Our target was an S24 family peptidase from Vibrio: SAGGGFINEDGESIMVSSHFLPLLNSVRVETLIALRVHGDSMEPAISDEGIVFIDTADKKIIDGKVYVYKQADVLRVKRLEYSVNGLVIKSFNDRYSDERISKKDFDDFCVIGRVIYSINKL

Our starting binder was this nanobody: EVQLVESGGGVVQPGGSLRLSCAASGSFFGILNGAWYRQAPGKQRELVALIINAIITDSADSVKGRFTISRVNAKDTVYLQMNSLRPEDTALYYCYMKLLLRRGVDRYWGQGTLVTVSS

Computed backbone of the complex, before any changes:
């Protein structure tokens, strides 16, 4: 199965002012979310335990871009692209196979937003 | 069916402290963002403090160093610790959350809790 899920985490936040991360100035705070990635399916581009920043206003699928989506009760971070018969879900890590979703299964699938930045953990 | 319930407001002397709590209940998968806003009479509602997941926090310049937002995900609760309170902090304080639901993400507001700072 694909990795890169979101976990509801307890713990101390990274005490970082939004002014400290000026790269976020171009994205409205009201549309921004952040998630910790678990798993290696998006390595090397997005590391296990890395952080992704998501623009929830940007839900239109553009082939090859990275999105967070909800499928059933699981959040995942993957590349998405259209195919003739639906959608292809791709990992960056080539040890993981592409997944295909037919149009009839789209009701279980919900794009949360596009990943616009990541911070990798070494 | 999601509800946000604020508590912890009240009357306090200048220099005092209060801790506001906001508990989420209902059907959801987790808190994505939490925030506190305030609105004084005749003024626009303003963001006071924001927590994005358990990763990033920030606060308005007018309260920086005095107010701290935090959350305890196991209790579905976001907090605002308010120290060194001043009369200008008097306002109705509103909890805001962005929650992960079965069919996406949605925003929720509490009904507000009044904070009065007076001598």
């Amino acid at each position: 199965s694909a990795g890169g899920g979101f976990i509801n985490e307890d713990g101390e936040s990274i005490m970082v002012s939004s002014h400290f991360l000026p790269l976020l100035n171009s994205v409205r705070v009201e549309t921004l979310i952040a998630l910790r990635v678990h798993g290696d399916s998006m390595e090397p581009a997005i590391s296990d335990e890395g952080i992704v920043f998501i623009d929830t206003a940007d839900k239109k699928i553009i082939d090859g871009k990275v999105y967070v989506y909800k499928q059933a009760d699981v959040l995942r971070v993957k590349r998405l692209e259209y195919s003739v018969n639906g959608l292809v879900i791709k990992s960056f890590n080539d040890r993981y196979s592409d997944e295909r979703i037919s149009k009839k299964d789209f009701d279980d699938f919900c794009v949360i937003g596009r990943v616009i930045y990541s911070i990798n953990k070494l | 069916e999601v509800q946000l319930v604020e508590s912890g407001g009240g009357v306090v002397q200048p220099g005092g402290s209060l801790r506001l709590s906001c508990a989420a209940s209902g059907s959801f998968f987790g808190i994505l963002n939490g925030a506190w806003y305030r609105q004084a009479p005749g003024k626009q509602r303003e963001l006071v403090a924001l927590i994005i997941n358990a990763i990033i926090t920030d606060s308005a310049d007018s309260v920086k160093g005095r107010f701290t937002i935090s959350r305890v995900n196991a209790k579905d609760t976001v907090y605002l610790q308010m120290n060194s309170l001043r009369p200008e902090d008097t306002a109705l304080y509103y909890c805001y959350m962005k929650l992960l639901l079965r069919r996406g993400v949605d925003r929720y507001w509490g009904q507000g809790t009044l904070v009065t700072v007076s001598s």

The site combined target strands, including L32 to R36, with loops, notably I7 to S18 and V29 to T31. The binder's CDR2 lay against the first loop and the strands, while CDR1 and CDR3 reached target E30, I33 and K70.

Every structure and binding effect you will meet here was predicted by computation, and none was measured. Numbering runs sequentially along each chain, without an antibody scheme, and residues are the binder's unless I call them the target's. Each trial began from the best design so far, the baseline.

## Trial 1

We began with L32→K and I51→V. L32 had rested against target I33, and I51 had grazed target S13. The direction of predicted binding was sharply downward, and no reliable pose emerged. Putting a charge at a hydrophobic contact was a plausible cause, though the substitutions were not separated.

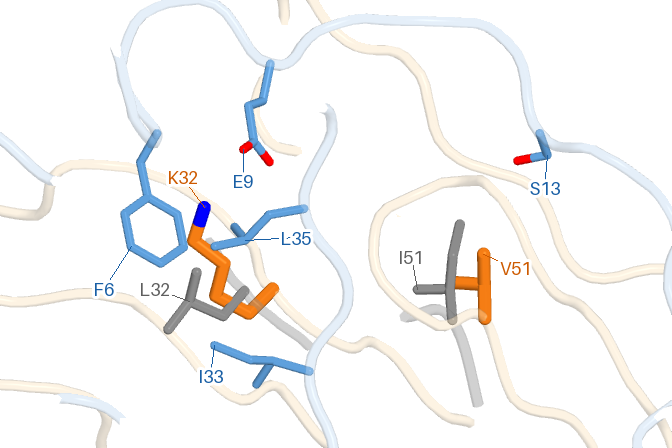
L32→K and I51→V near target S13 and I33, with old side chains gray, new ones orange and target residues blue. In every panel, a dashed line is a polar contact in that particular model; some don't hold up in repeat predictions, and the text doesn't count them.

## Trial 2

A54→E changed a CDR2 residue that shared a backbone hydrogen bond with target S13. This substitution strongly disfavored predicted binding, and the binder could not be placed with confidence. The added carboxylate may have been repelled by target E9, D10 and E12.

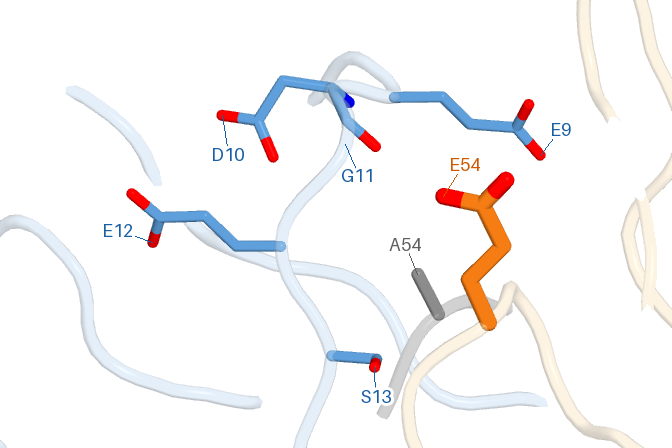
A54→E beside the target loop from E9 to S13.

## Trial 3

Next came F29→W in CDR1, where the phenyl ring had lain against target K70 and D73. The computed verdict was a large loss. There was no trustworthy pose to inspect, but the bulkier, rigid indole may not have fitted.

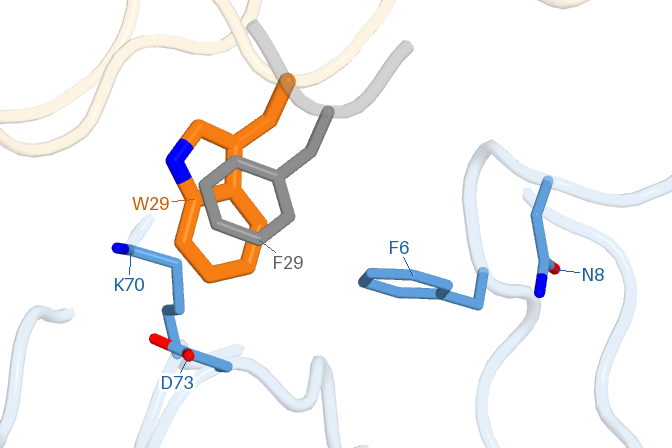
F29→W with target F6, K70 and D73.

## Trial 4

In CDR3, L100→F came with R102→A. L100 had contacted target K70 and L75, and the R102 backbone had hydrogen-bonded to that same lysine. Predicted binding went steeply down, leaving the pose uncertain. Crowding by the ring or a change in loop shape could have been responsible.

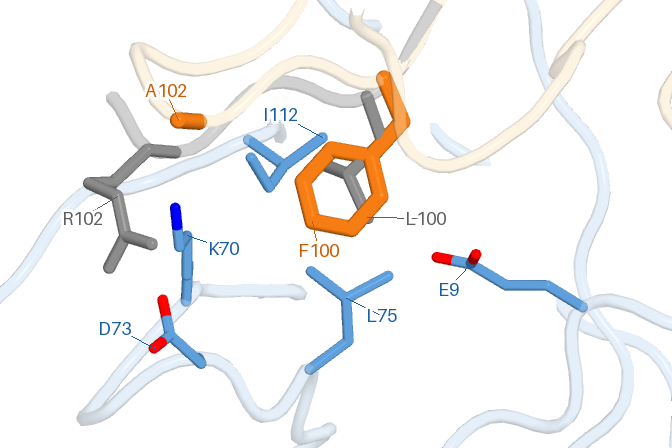
L100→F and R102→A with target K70 and L75.

## Trial 5

K98→L replaced a CDR3 lysine that hydrogen-bonded to the backbone of target E30. The change favored predicted binding and entered the baseline.

Leucine settled against target T31, while N33, Y37 and Y96 all gained hydrogen bonds to target E30, through its side chain in the case of Y37. An uncharged residue of moderate size probably let these neighbors close in.

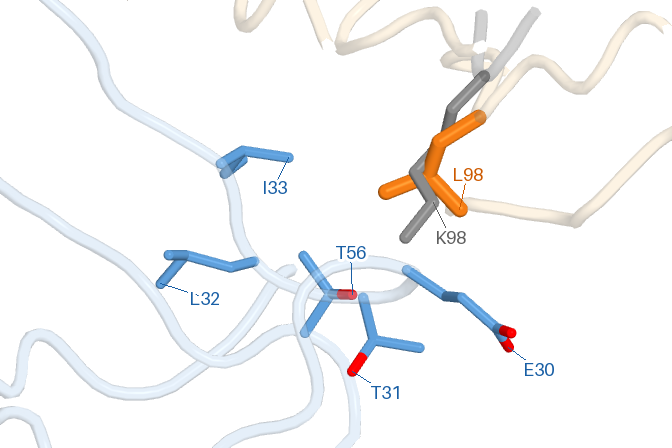
K98→L with target E30, T31 and T56.

## Trial 6

L32→I was paired with N53→G. The leucine had touched target I33, and the asparagine had started out bonded to the backbone of target A34. The verdict was a heavy predicted loss, without a dependable pose. Glycine may have loosened CDR2, or isoleucine's branching may have fitted poorly.

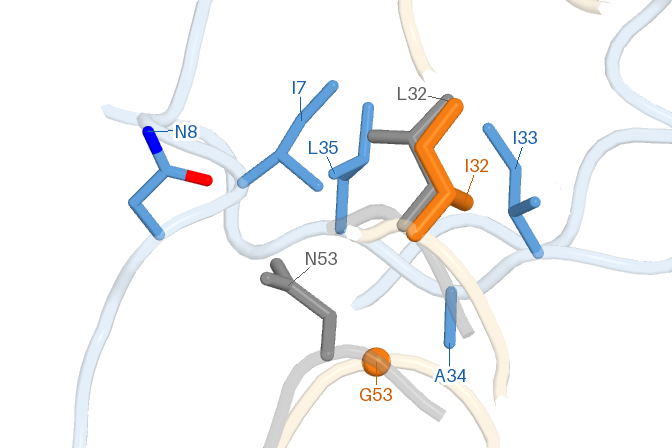
L32→I and N53→G with target I33 and A34.

## Trial 7

L50→F and I52→L both altered CDR2. L50 had met target V29, and I52 had met target L32, I33 and A34. Predicted binding moved upward, and both were carried forward.

F50 stayed on target V29, now joined by L47, and L52 reached target L32, A34 and F53. N33 lost its bond to target E30. Together, the new side chains probably filled this hydrophobic surface better.

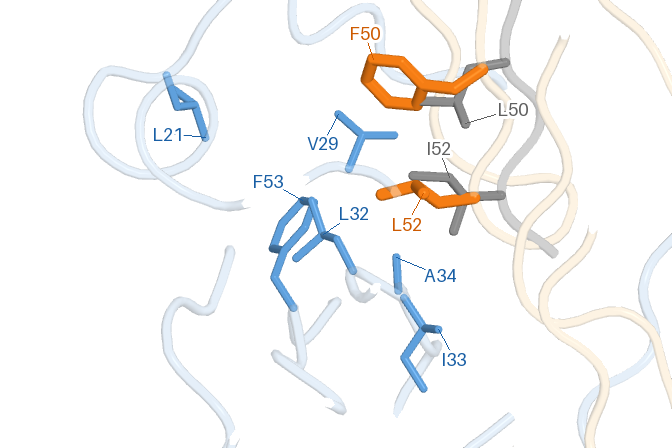
L50→F and I52→L with target V29, L32, A34 and F53.

## Trial 8

L98→D replaced the leucine, which by then touched target T31 and T56. It strongly disfavored modelled binding, and no convincing pose remained. Aspartate likely gave up nonpolar contact while bringing a negative charge near target E30.

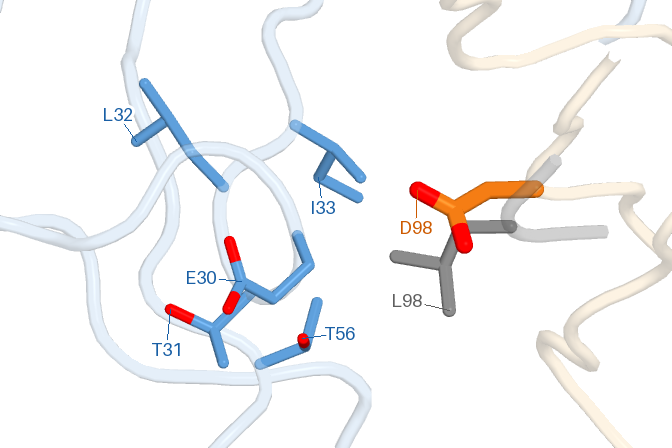
L98→D with target E30, T31 and T56.

## Trial 9

Now consider F29→R with I55→V. F29 had contacted target F6, K70 and D73, and I55 had leaned on target L35 and I51. The computed verdict was a loss.

The pose shifted, and the L101 backbone gained a bond to target K70. R29 formed a salt bridge with target D73 but sat near the positive target K70, while V55 only brushed target I14. Repulsion and lost packing may have outweighed the new bonds.

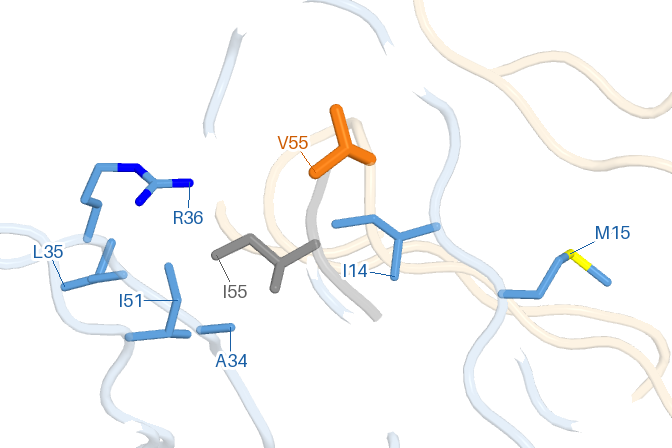
I55→V with target I14, L35 and I51.

## Trial 10

N53→D changed a residue that now only skimmed target I7, E9, A34 and L35. Predicted binding showed no clear movement, so the baseline stood. Aspartate just grazed target A34, suggesting that neither side chain contributed much in this pose.

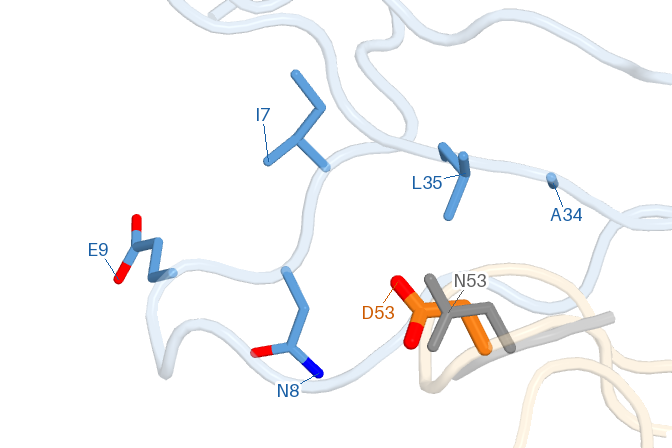
N53→D with target E9, A34 and L35.

## Trial 11

D58→N removed a charge from a residue in light contact with target S18 and H19. Its influence on predicted binding was neutral, and it was not kept. Asparagine bonded to the backbone of target V16, perhaps merely replacing a hydrogen bond to water.

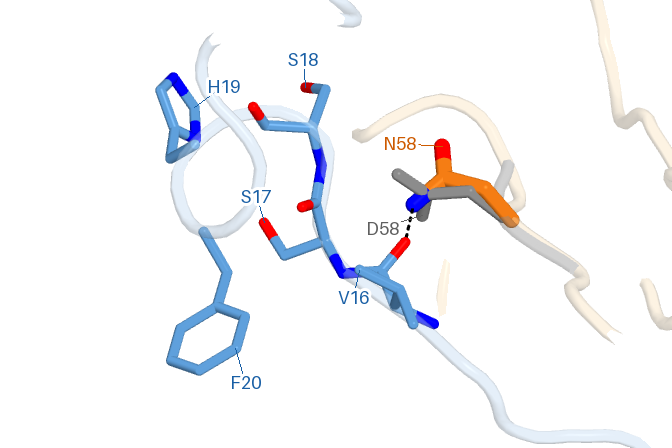
D58→N with target V16, S18 and H19.

## Trial 12

F50→A came with G104→Y. F50 had covered target V29, and G104 had brushed target C110 and I112. The verdict was a large predicted loss.

Alanine hardly reached target V29, and tyrosine made only glancing contact with target C110. R103 gained contacts with target D107, but V105 left target T56. Removing the ring at 50 was a likely cause, though it was not tested alone.

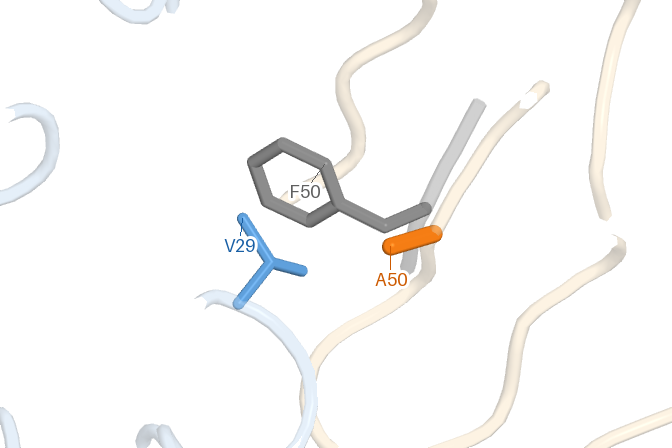
F50→A with target V29.

## Trial 13

L32→I returned, this time with S59→N. L32 had sat on target I33, while S59 had no stable partner. The direction of computed binding was downward.

Isoleucine still met target I33, and N59 stayed unengaged. However, L98 lost target T31 and T56, and R107 lost a salt bridge to target E30. The altered branching may have nudged the neighboring CDR3.

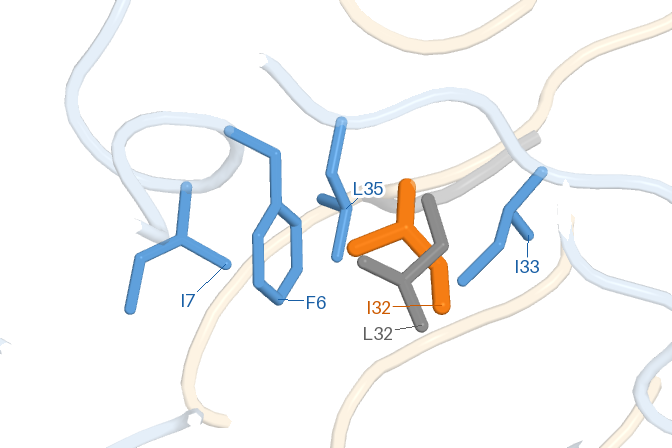
L32→I with target I33 and L35.

## Trial 14

D58→G was combined with Y96→P. D58 had lightly touched target S18 and H19, whereas Y96 had both pressed against target E30 and bonded to its backbone. The pair disfavored predicted binding.

Proline held no lasting contact, and glycine skimmed target M15 and V16. R107 traded its salt bridge with target E30 for simple packing, and F50 gained target L21. A weaker hold on that glutamate plausibly contributed.

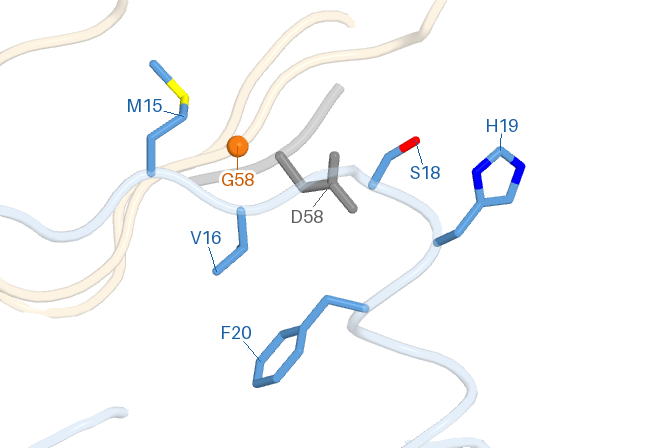
D58→G with target V16, S18 and H19.

## Trial 15

Next were N33→M and T57→S. N33 had bonded to the backbone of target V29 and L32, and T57 had grazed target M15 and V16. The computed verdict was a gain, and both joined the baseline.

Methionine lay against target V29. Serine hydrogen-bonded to target S13 and paired its backbone with target I14 and V16. F50 gained target L21, although CDR3 lost its packing on target T56 and its salt bridge to target E30. Added hydrophobic contact, closer backbone pairing or both probably outweighed those losses.

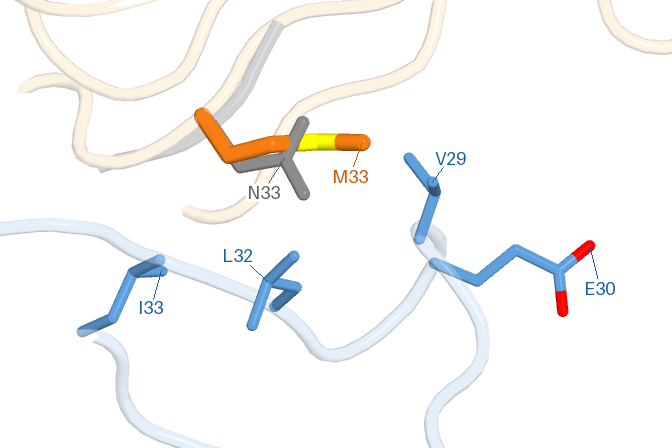
N33→M with target V29, E30 and L32.

## Trial 16

L98→I and L100→S changed two CDR3 leucines, the first on target T31, the second on target K70 and L75. Predicted binding moved down.

I98 touched target T31 and I33, and S100 bonded to target E9 and K70. The binder shifted, gaining contacts at target S18 and H19 while Y37, F50 and L52 each lost some packing. The polar bonds apparently did not repay the nonpolar contact given up.

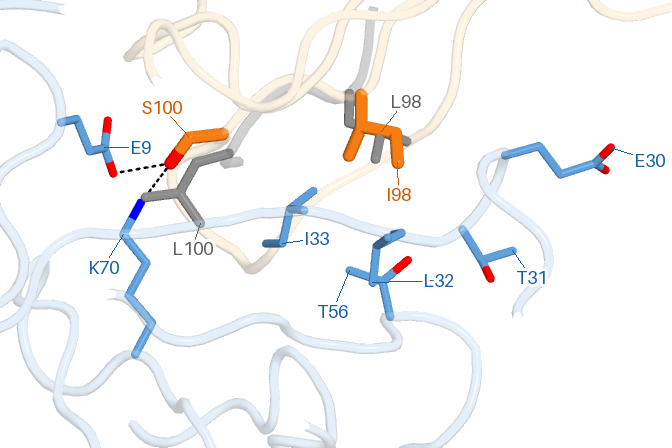
L98→I and L100→S with target E9, T31, I33 and K70.

## Trial 17

A54→Y accompanied L98→Q. A54 had rested on target E9, and L98 on target T31. Together they had a neutral influence on predicted binding, and neither was kept.

Tyrosine met target G11. Glutamine contacted target T31 and I33 and hydrogen-bonded to target T56 and the backbone of target E30 and L32. Y37 and D58 lost packing. Position 98 seemed to tolerate an uncharged polar group whose hydrogen bonds were satisfied, though opposing effects could have cancelled.

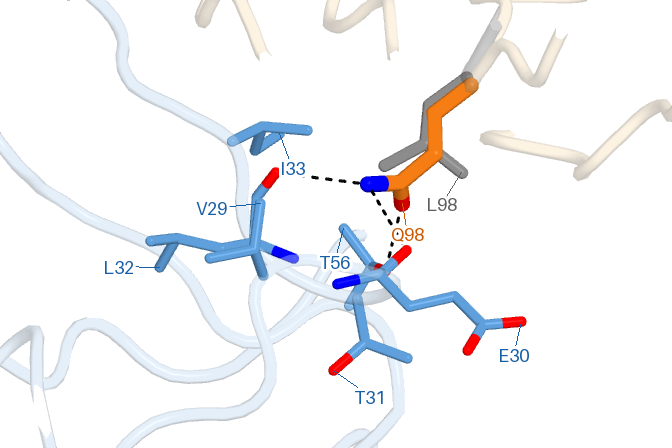
L98→Q with target E30, T31, L32 and T56.

## Trial 18

L32→D and L98→W replaced the leucines lying on target I33 and T31, respectively. The verdict was a large predicted loss, with no credible pose. A charge against a hydrophobic strand, an oversized ring or both could explain it.

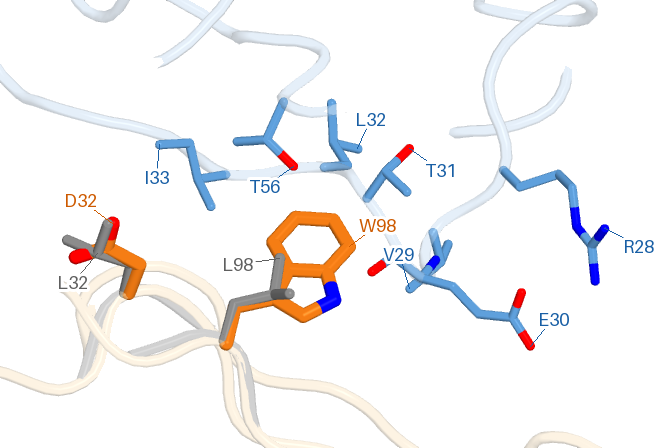
L32→D and L98→W overlaid on the baseline pose, with target T31 and I33.

## What this target wants

The best design came from trial 15 and carried N33→M, L50→F, I52→L, T57→S and K98→L. Its predicted binding was far better than the starting design's, and its interface was modelled with confidence.

Here is its sequence: EVQLVESGGGVVQPGGSLRLSCAASGSFFGILMGAWYRQAPGKQRELVAFILNAIISDSADSVKGRFTISRVNAKDTVYLQMNSLRPEDTALYYCYMLLLLRRGVDRYWGQGTLVTVSS

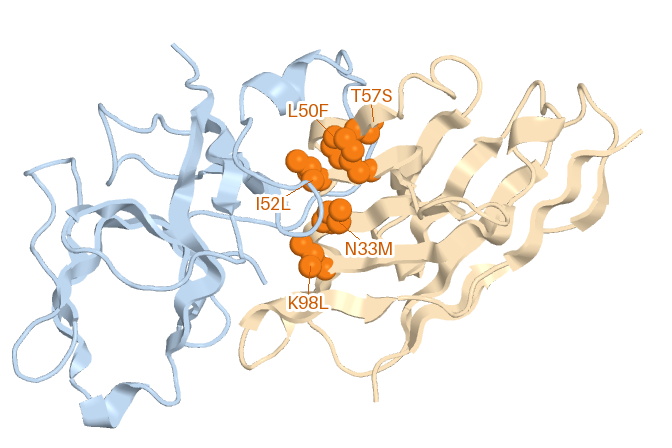
The whole final complex, with the target pale blue, the binder pale orange and side chains changed from the start as orange spheres.

So what should you take away? The predictions favored a hydrophobic center: M33 and F50 over target V29, L32 on target I33, and L52, I55 and I56 across the strands bearing target A34, L35, I51 and F53. Beside it, they favored backbone pairing with target I14 and V16, with a small serine at 57.

Around target E30 and T31, they favored hydrogen-bonding tyrosines at 37 and 96 and an uncharged, medium-sized residue at 98. Near target K70, F29 and L100 remained the preferred choices. Positions 53 and 58 accepted swaps between asparagine and aspartate without benefit.

The predictions argued against glutamate at 54, charge at 98 and tryptophan at 29. Less certainly, because these substitutions came in pairs, they also argued against replacing L32, Y96 or L100, shrinking 50 or 55, and putting glycine at 53 or 58.